A binder to the Cmr5 family CRISPR-associated protein of Methanococcus voltae faced a problem of mixed chemistry: the largely helical site placed nonpolar side chains, which shed water when covered, beside charged ones, which need water or a polar partner. No binding was measured, and all structures and outcomes described here were computed.

Target sequence: MSKKQVESYIPIALNVIKECKECDKVGDKGLWKNDTEIRKEVSGYLASYGPAIIQSGLIPAVVFYEGKDEKKIVNDLILEVIGKTDDEDLLEYTCNNEEESKEKIMDAIIALKLALRTFKIEEK

Starting 65-residue minibinder: MSSDEEEIRKQLKKNKKKILKAIALIVSEIEEQLKDEDEDDDSIEEIILKIVQILVRALIEILNQ

Modelled complex:
């Protein structure tokens, strides 16, 4: 983990979360439940990601999250925080950048967890 | 190492990302069927993650021979 990288990712993560509302990621499979609330499950998905990487490795964790429609949004958010690349998805990014991607992905996850706390999360 | 094995390894390298995406879809289907059979969801997710780890490790080992 790089403290400076996490700090640089936080404002980016805030923007990514806000812009996700305008990119048709609203509903049961996206980040936003409705116009004002984040889906309650996303916080849990982010919290589980770091442990999954530690337990099973980076590529297996990315693959696991990519296969579930409701978890795939987390991979999309991570890639957006890291920055625009020519890679189509997080799995491609990880495969094309094996040496550098782990720290960036972990720091983006931390930044997303911190940024998400500033938004209203769906109750219940 | 046989020439057939070299050709298979070349095809796996060429299609690595497609194979990984296929693994993701297949294990997602398996997980969903297991959860429908009243298994503990947290237990099932842990098992599926281990299966993904095994499949990905096997692919990488084949590619690195």
């Amino acid at each position: 983990m790089s403290k400076k990288q996490v700090e640089s990712y936080i404002p980016i993560a805030l923007n990514v979360i806000k812009e996700c509302k305008e990119c048709d990621k609203v509903g049961d499979k996206g980040l936003w439940k409705n116009d004002t609330e984040i889906r309650k499950e996303v916080s849990g998905y982010l919290a589980s990601y770091g442990p999954a990487i530690i337990q099973s490795g980076l590529i297996p964790a990315v693959v696991f999250y990519e296969g579930k429609d409701e978890k795939k949004i987390v991979n999309d958010l991570i890639l957006e925080v890291i920055g625009k690349t020519d890679d189509e998805d997080l799995l491609e990014y990880t495969c094309n950048n094996e040496e550098e991607s782990k720290e960036k992905i972990m720091d983006a996850i931390i930044a997303l967890k911190l940024a998400l706390r500033t938004f209203k999360i769906e109750e219940k | 190492m046989s020439s057939d094995e070299e050709e298979i390894r070349k095809q796996l390298k060429k299609n690595k990302k497609k194979i990984l995406k296929a693994i993701a879809l297949i294990v997602s289907e398996i997980e969903e069927q297991l959860k429908d059979e009243d298994e503990d969801d947290d237990s099932i997710e842990e098992i599926i993650l281990k299966i993904v780890q095994i499949l990905v490790r096997a692919l990488i080992e084949i590619l690195n021979q």

The binder laid two helices across target Ile59, Pro60, Val63, Phe64 and Leu91, with salt bridges to target Lys68, Lys71, Asp89 and Glu98. Each mutant was made from, and compared with, the best design so far.

## Mutant 1

I48Y, L49T and V56I, in the second helix, were predicted to impair binding severely. Binder Ile48 had rested on target Phe64, Leu49 on target Ala52, Ser56 and Phe64, and Val56 on target Ile59 and Pro60. The mutant had no reliable placement, and no single mutation could be blamed.

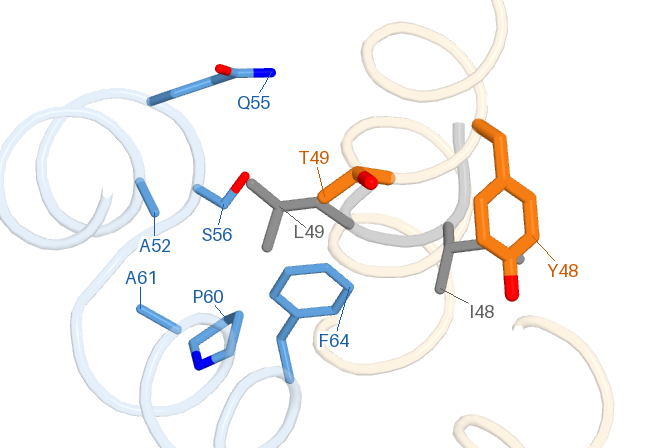
L49T and I48Y are overlaid on the earlier pose near target Ala52, Ser56 and Phe64, with old side chains gray, new ones orange and target residues blue. Throughout, dashed lines are the polar contacts of just the one model drawn; only those that persist from model to model count as bonds in the text.

## Mutant 2

With K16Q and S28G, in the first helix, the modelled interface improved, and both were kept. Binder residue 16 lost its salt bridge to target Glu98, and residue 28 its backbone hydrogen bond to target Gly67, while binder Glu31 gained a bridge to target Lys71. Glycine may have eased the approach to Gly67, but neither mutation was isolated.

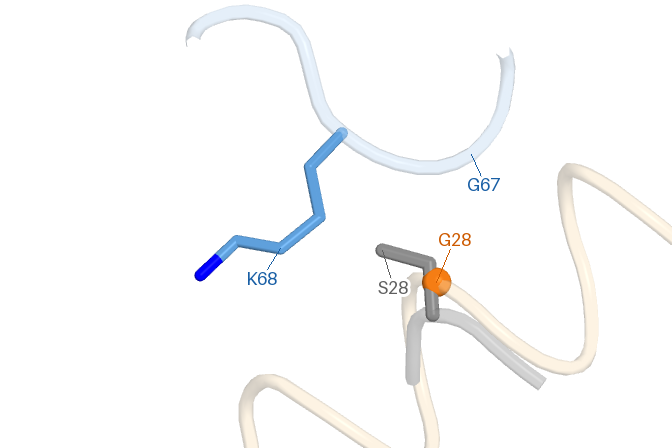
S28G is shown with target Gly67 and Lys68.

## Mutant 3

I60L left predicted binding essentially unchanged and was not kept. Neither isomer, in the second helix, touched the target consistently.

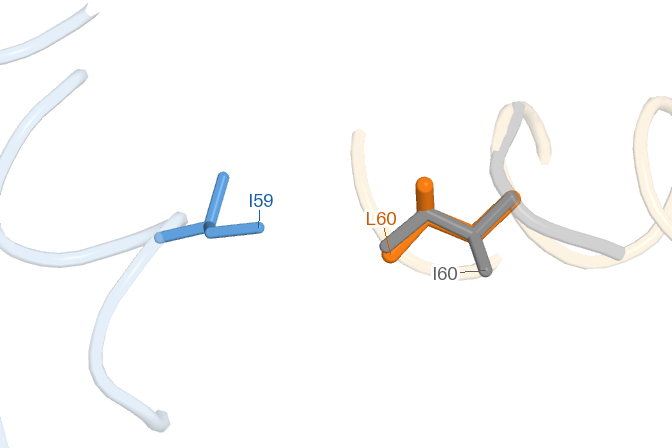
I60L is shown with target Ile59.

## Mutant 4

L20I, A24G and K35R underperformed badly in silico. In the first helix, Leu20 had covered target Ile59, Val63 and Leu91, Ala24 had met target Val63 and Glu66, and Lys35 had neighboured target Lys68. No dependable pose remained; altered branching and a helix-weakening glycine were possible causes.

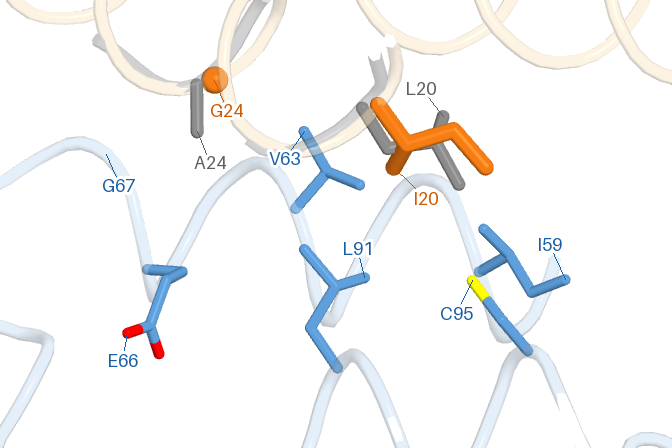
L20I and A24G are shown with target Ile59, Val63, Glu66 and Leu91.

## Mutant 5

A24S and L49K were predicted to impair binding. Binder Ser24 retained alanine's contacts, but Lys49 lost target Ala52 and Ser56, keeping only Phe64, and binder Glu45 lost its bridge to target Lys71. Lysine probably filled leucine's niche poorly, although the serine may have contributed.

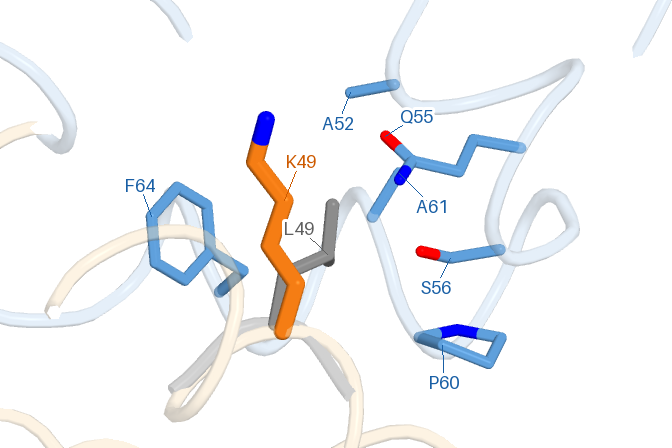
L49K is shown with target Ala52, Ser56 and Phe64.

## Mutant 6

I48L outperformed the best design so far in silico and was carried forward. Binder residue 48 still lay against target Phe64, now joined by binder Val27. Moving the branch away from the backbone apparently let both helices fit around the ring.

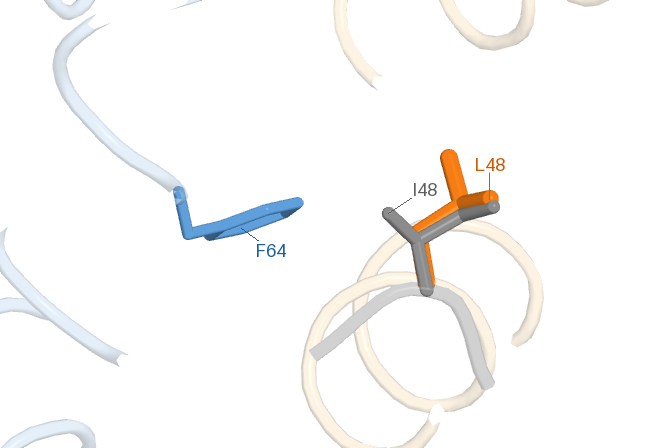
I48L is shown with target Phe64.

## Mutant 7

After A24P and K35L, the modelled interface deteriorated sharply. Binder Pro24 still touched target Val63 and Glu66, and Leu35 had no lasting partner, while target Phe64 lost binder Glu45 and target Ile59 lost binder Val56. Proline, lacking an amide hydrogen, may have distorted the first helix.

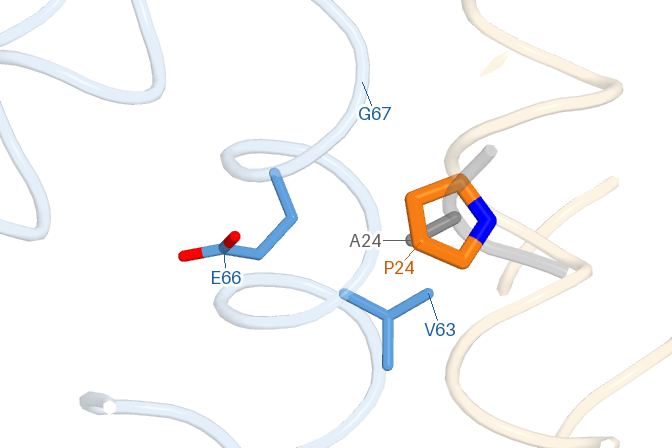
A24P is shown with target Val63, Glu66 and Gly67.

## Mutant 8

E31H, E32D and E45R made no appreciable difference in silico and were dropped. Both binder glutamates that had paired with target Lys71 were gone, but His31 hydrogen-bonded to it, Asp32 bridged to target Lys68, and Arg45 lay against target Tyr45 and Phe64. These contacts may have compensated.

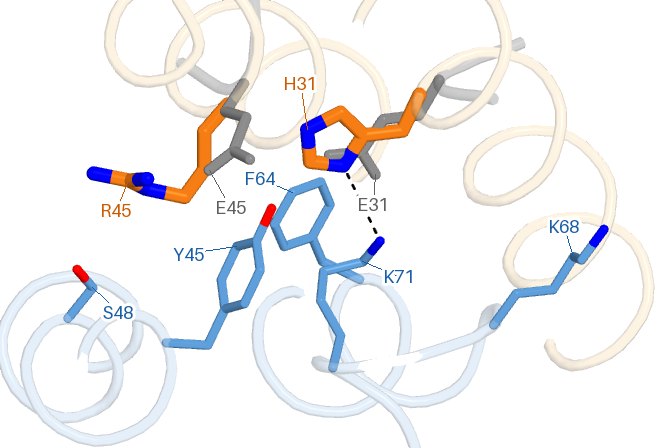
E45R and E31H are shown with target Tyr45, Phe64, Lys68 and Lys71.

## Mutant 9

K17I, V52T and Q53A were predicted to improve binding and were retained together. Binder Ile17 met target Glu92 and Cys95, forgoing lysine's hydrogen bond to target Asn96. Binder Thr52 added target Phe64 to valine's contacts with Pro60 and Val63, while binder Ala53 kept Pro60 but released Ser56. Binder Lys13 also engaged target Glu98 and the Cys95 backbone. Closer nonpolar packing was a plausible, shared explanation.

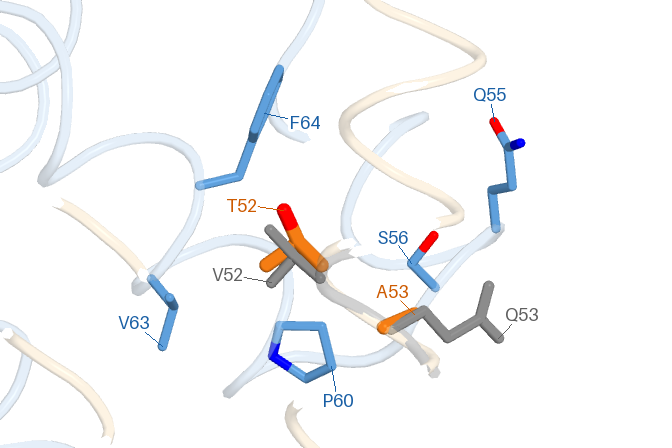
V52T and Q53A are shown with target Ser56, Pro60, Val63 and Phe64.

## Mutant 10

K13A, L20I and K50R greatly underperformed in silico. Binder Ala13 lost lysine's polar links, and Arg50, like its predecessor, only grazed target Gln55. Binder Ile20 kept target Leu91 but, along with binder Ile23, lost target Val63. Both mutants containing L20I fared poorly, suggesting, without proving, that leucine's shape mattered.

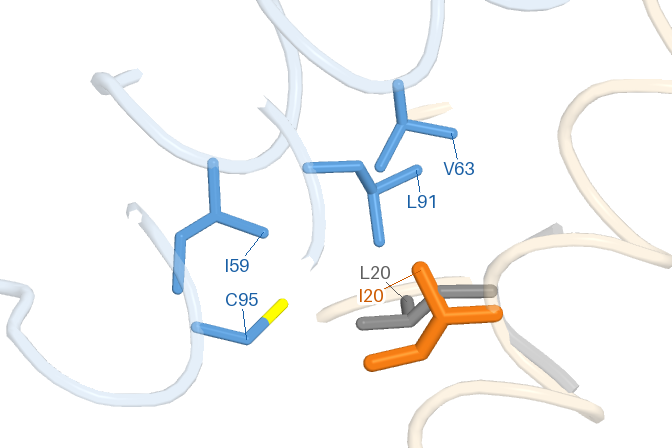
L20I is shown with target Val63 and Leu91.

## Mutant 11

With E32D, the modelled interface held steady, and the mutation was not adopted. Either binder carboxylate reached target Lys68, so length seemed unimportant here.

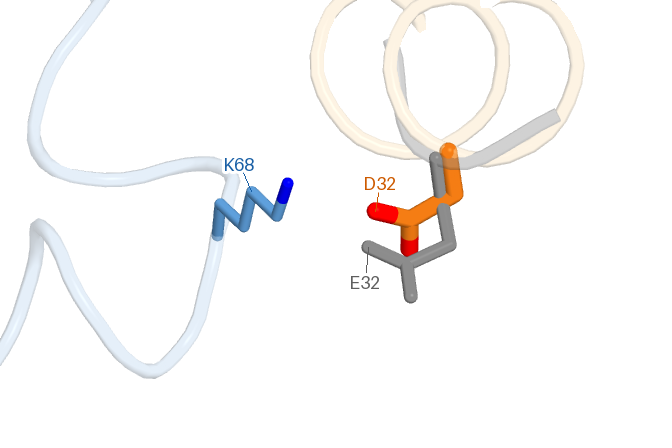
E32D is shown with target Lys68.

## Mutant 12

K13Q and E31D had little effect on predicted binding and were set aside. Binder Gln13 kept the hydrogen bond to target Cys95 without bridging to Glu98, while binder Asp31 paired with target Lys68 as well as Lys71. The Glu98 bridge thus appeared dispensable, or its loss was offset.

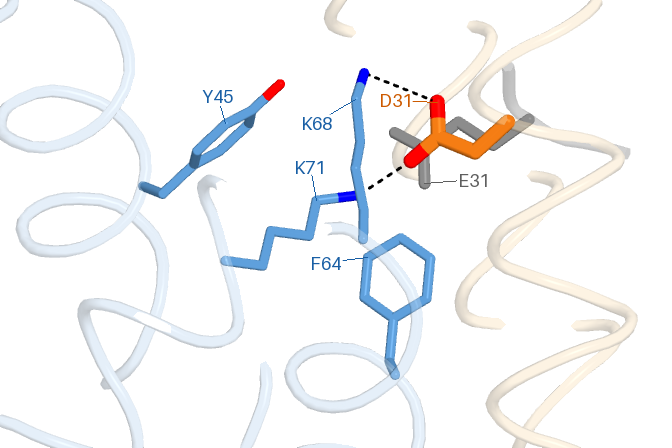
E31D is shown with target Lys68 and Lys71.

## Mutant 13

Q11L, L34M and K35I performed on a par with the best design so far in silico and were not kept. Binder residues 11 and 34 stayed clear of the target. Binder Ile35 gave up a hydrogen bond to target Tyr45 but removed a positive charge near target Lys68, perhaps an even trade.

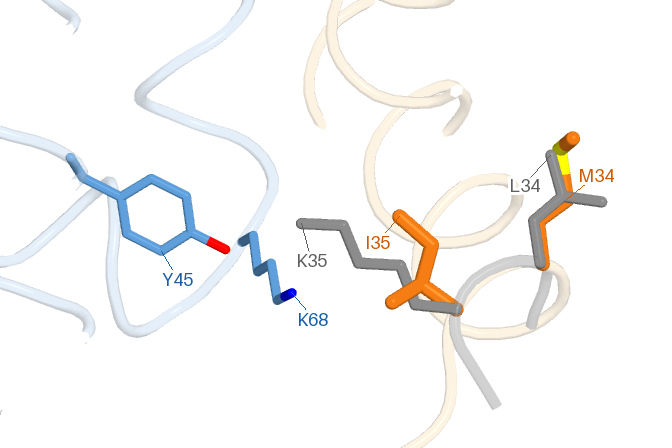
K35I and L34M are shown with target Tyr45 and Lys68.

## Mutant 14

Under E31I and E45R, the modelled interface deteriorated. Binder Ile31 met target Phe64, and binder Arg45 hydrogen-bonded to target Tyr45, but both salt bridges to target Lys71 disappeared. Arg45 had been tolerated alongside His31 and Asp32, suggesting that Lys71 needed some polar partner.

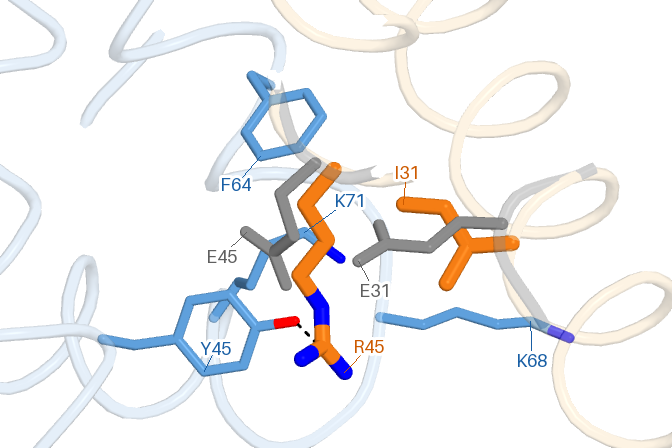
E45R and E31I are shown with target Tyr45, Phe64 and Lys71.

## Mutant 15

E46Q was neutral in silico and was left behind. Acid and amide alike, in the second helix, merely brushed target Gln55.

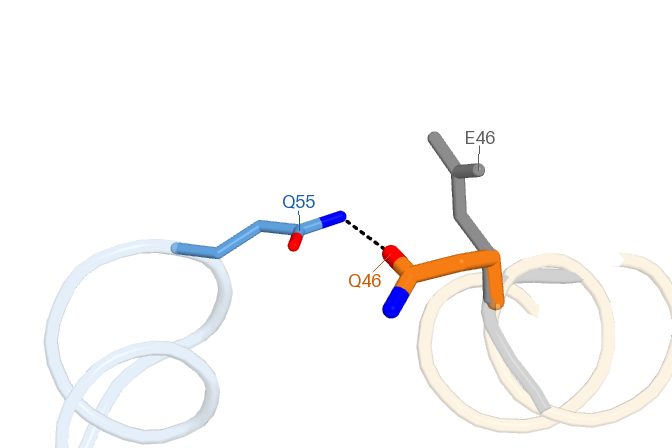
E46Q is shown with target Gln55.

## Mutant 16

A24M, E31T and A53L were predicted to impair binding greatly, leaving no credible pose. The binder's alanines had sat against target Val63, Glu66 and Pro60, where larger residues may not have fitted, and threonine could not reproduce the salt bridge to target Lys71.

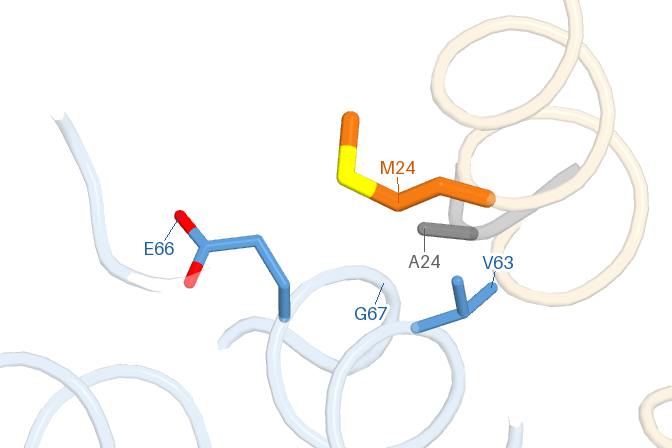
A24M is shown with target Val63, Glu66 and Gly67.

## Mutant 17

K21N and V27L, in the first helix, underperformed in silico. Shorter, neutral Asn21 lost lysine's bridges to target Asp89 and Glu92, and Leu27 lost valine's contact with target Phe64. Either loss could have been responsible.

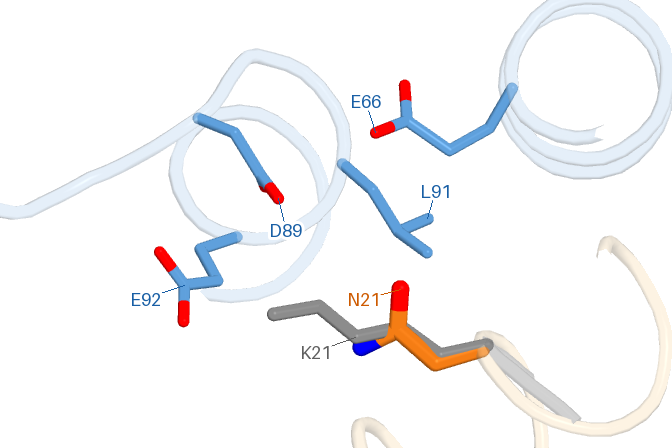
K21N is shown with target Glu66, Asp89, Leu91 and Glu92.

## Mutant 18

I26A neither improved nor impaired predicted binding appreciably and was not retained. Neither side chain, in the first helix, made sustained target contact.

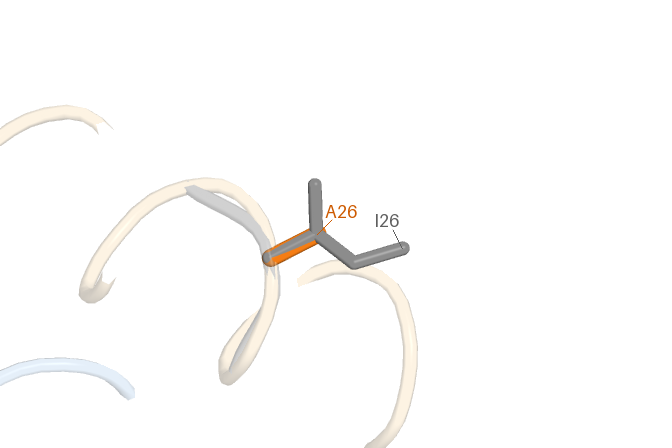
I26A is shown with no target residue close enough to draw.

## Mutant 19

L48R caused the modelled interface to deteriorate markedly. Binder Arg48 still touched target Phe64 and hydrogen-bonded to its backbone, but brought positive charge near target Lys71, which lost its bridge to binder Glu31. Binder Ile23 and Val27 also lost target Val63 and Phe64, respectively. Repulsion and disturbed packing probably outweighed the new bond.

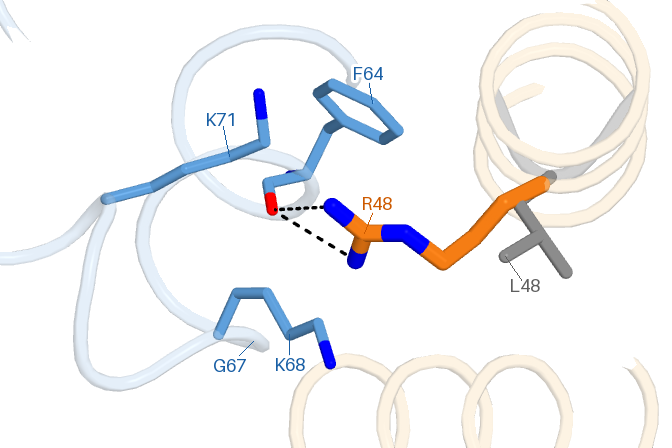
L48R is shown with target Phe64 and Lys71.

## Requirements of the site

Mutant 9 was the overall best, combining K16Q, K17I, S28G, I48L, V52T and Q53A. It far outperformed the starting design in silico, with a confidently predicted interface.

Final sequence: MSSDEEEIRKQLKKNQIKILKAIALIVGEIEEQLKDEDEDDDSIEEILLKITAILVRALIEILNQ

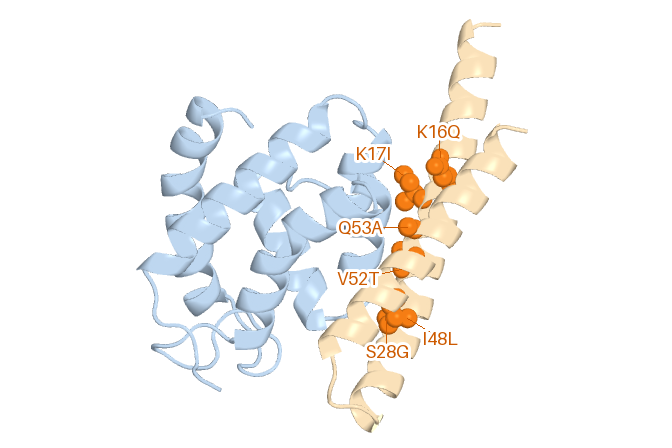
The final complex is shown with the target pale blue, the binder pale orange and side chains differing from the start as orange spheres.

The predictions favored close, mostly aliphatic packing over target Pro60, Val63, Phe64 and Leu91, supplied by binder Leu20, Ile23, Ala24, Val27, Leu48, Leu49, Thr52 and Val56. Leucine at binder position 48 had the most direct support; other preferences rested on combined mutations. These included small residues at 24, 28 and 53, and isoleucine at 17 against target Cys95.

Around this patch, the predictions favored complementary polarity: binder Lys21 by target Asp89 and Glu92, a hydrogen-bond donor at 13 for the target Cys95 backbone, and an acid or other polar partner at 31 for target Lys71. Either acid at binder position 32 suited target Lys68, and positions 26, 46 and 60 tolerated the changes tried. They disfavored arginine at binder position 48 and, less certainly, lysine at 49, isoleucine at 20, any tested replacement of Ala24, and leaving target Lys71 unpartnered.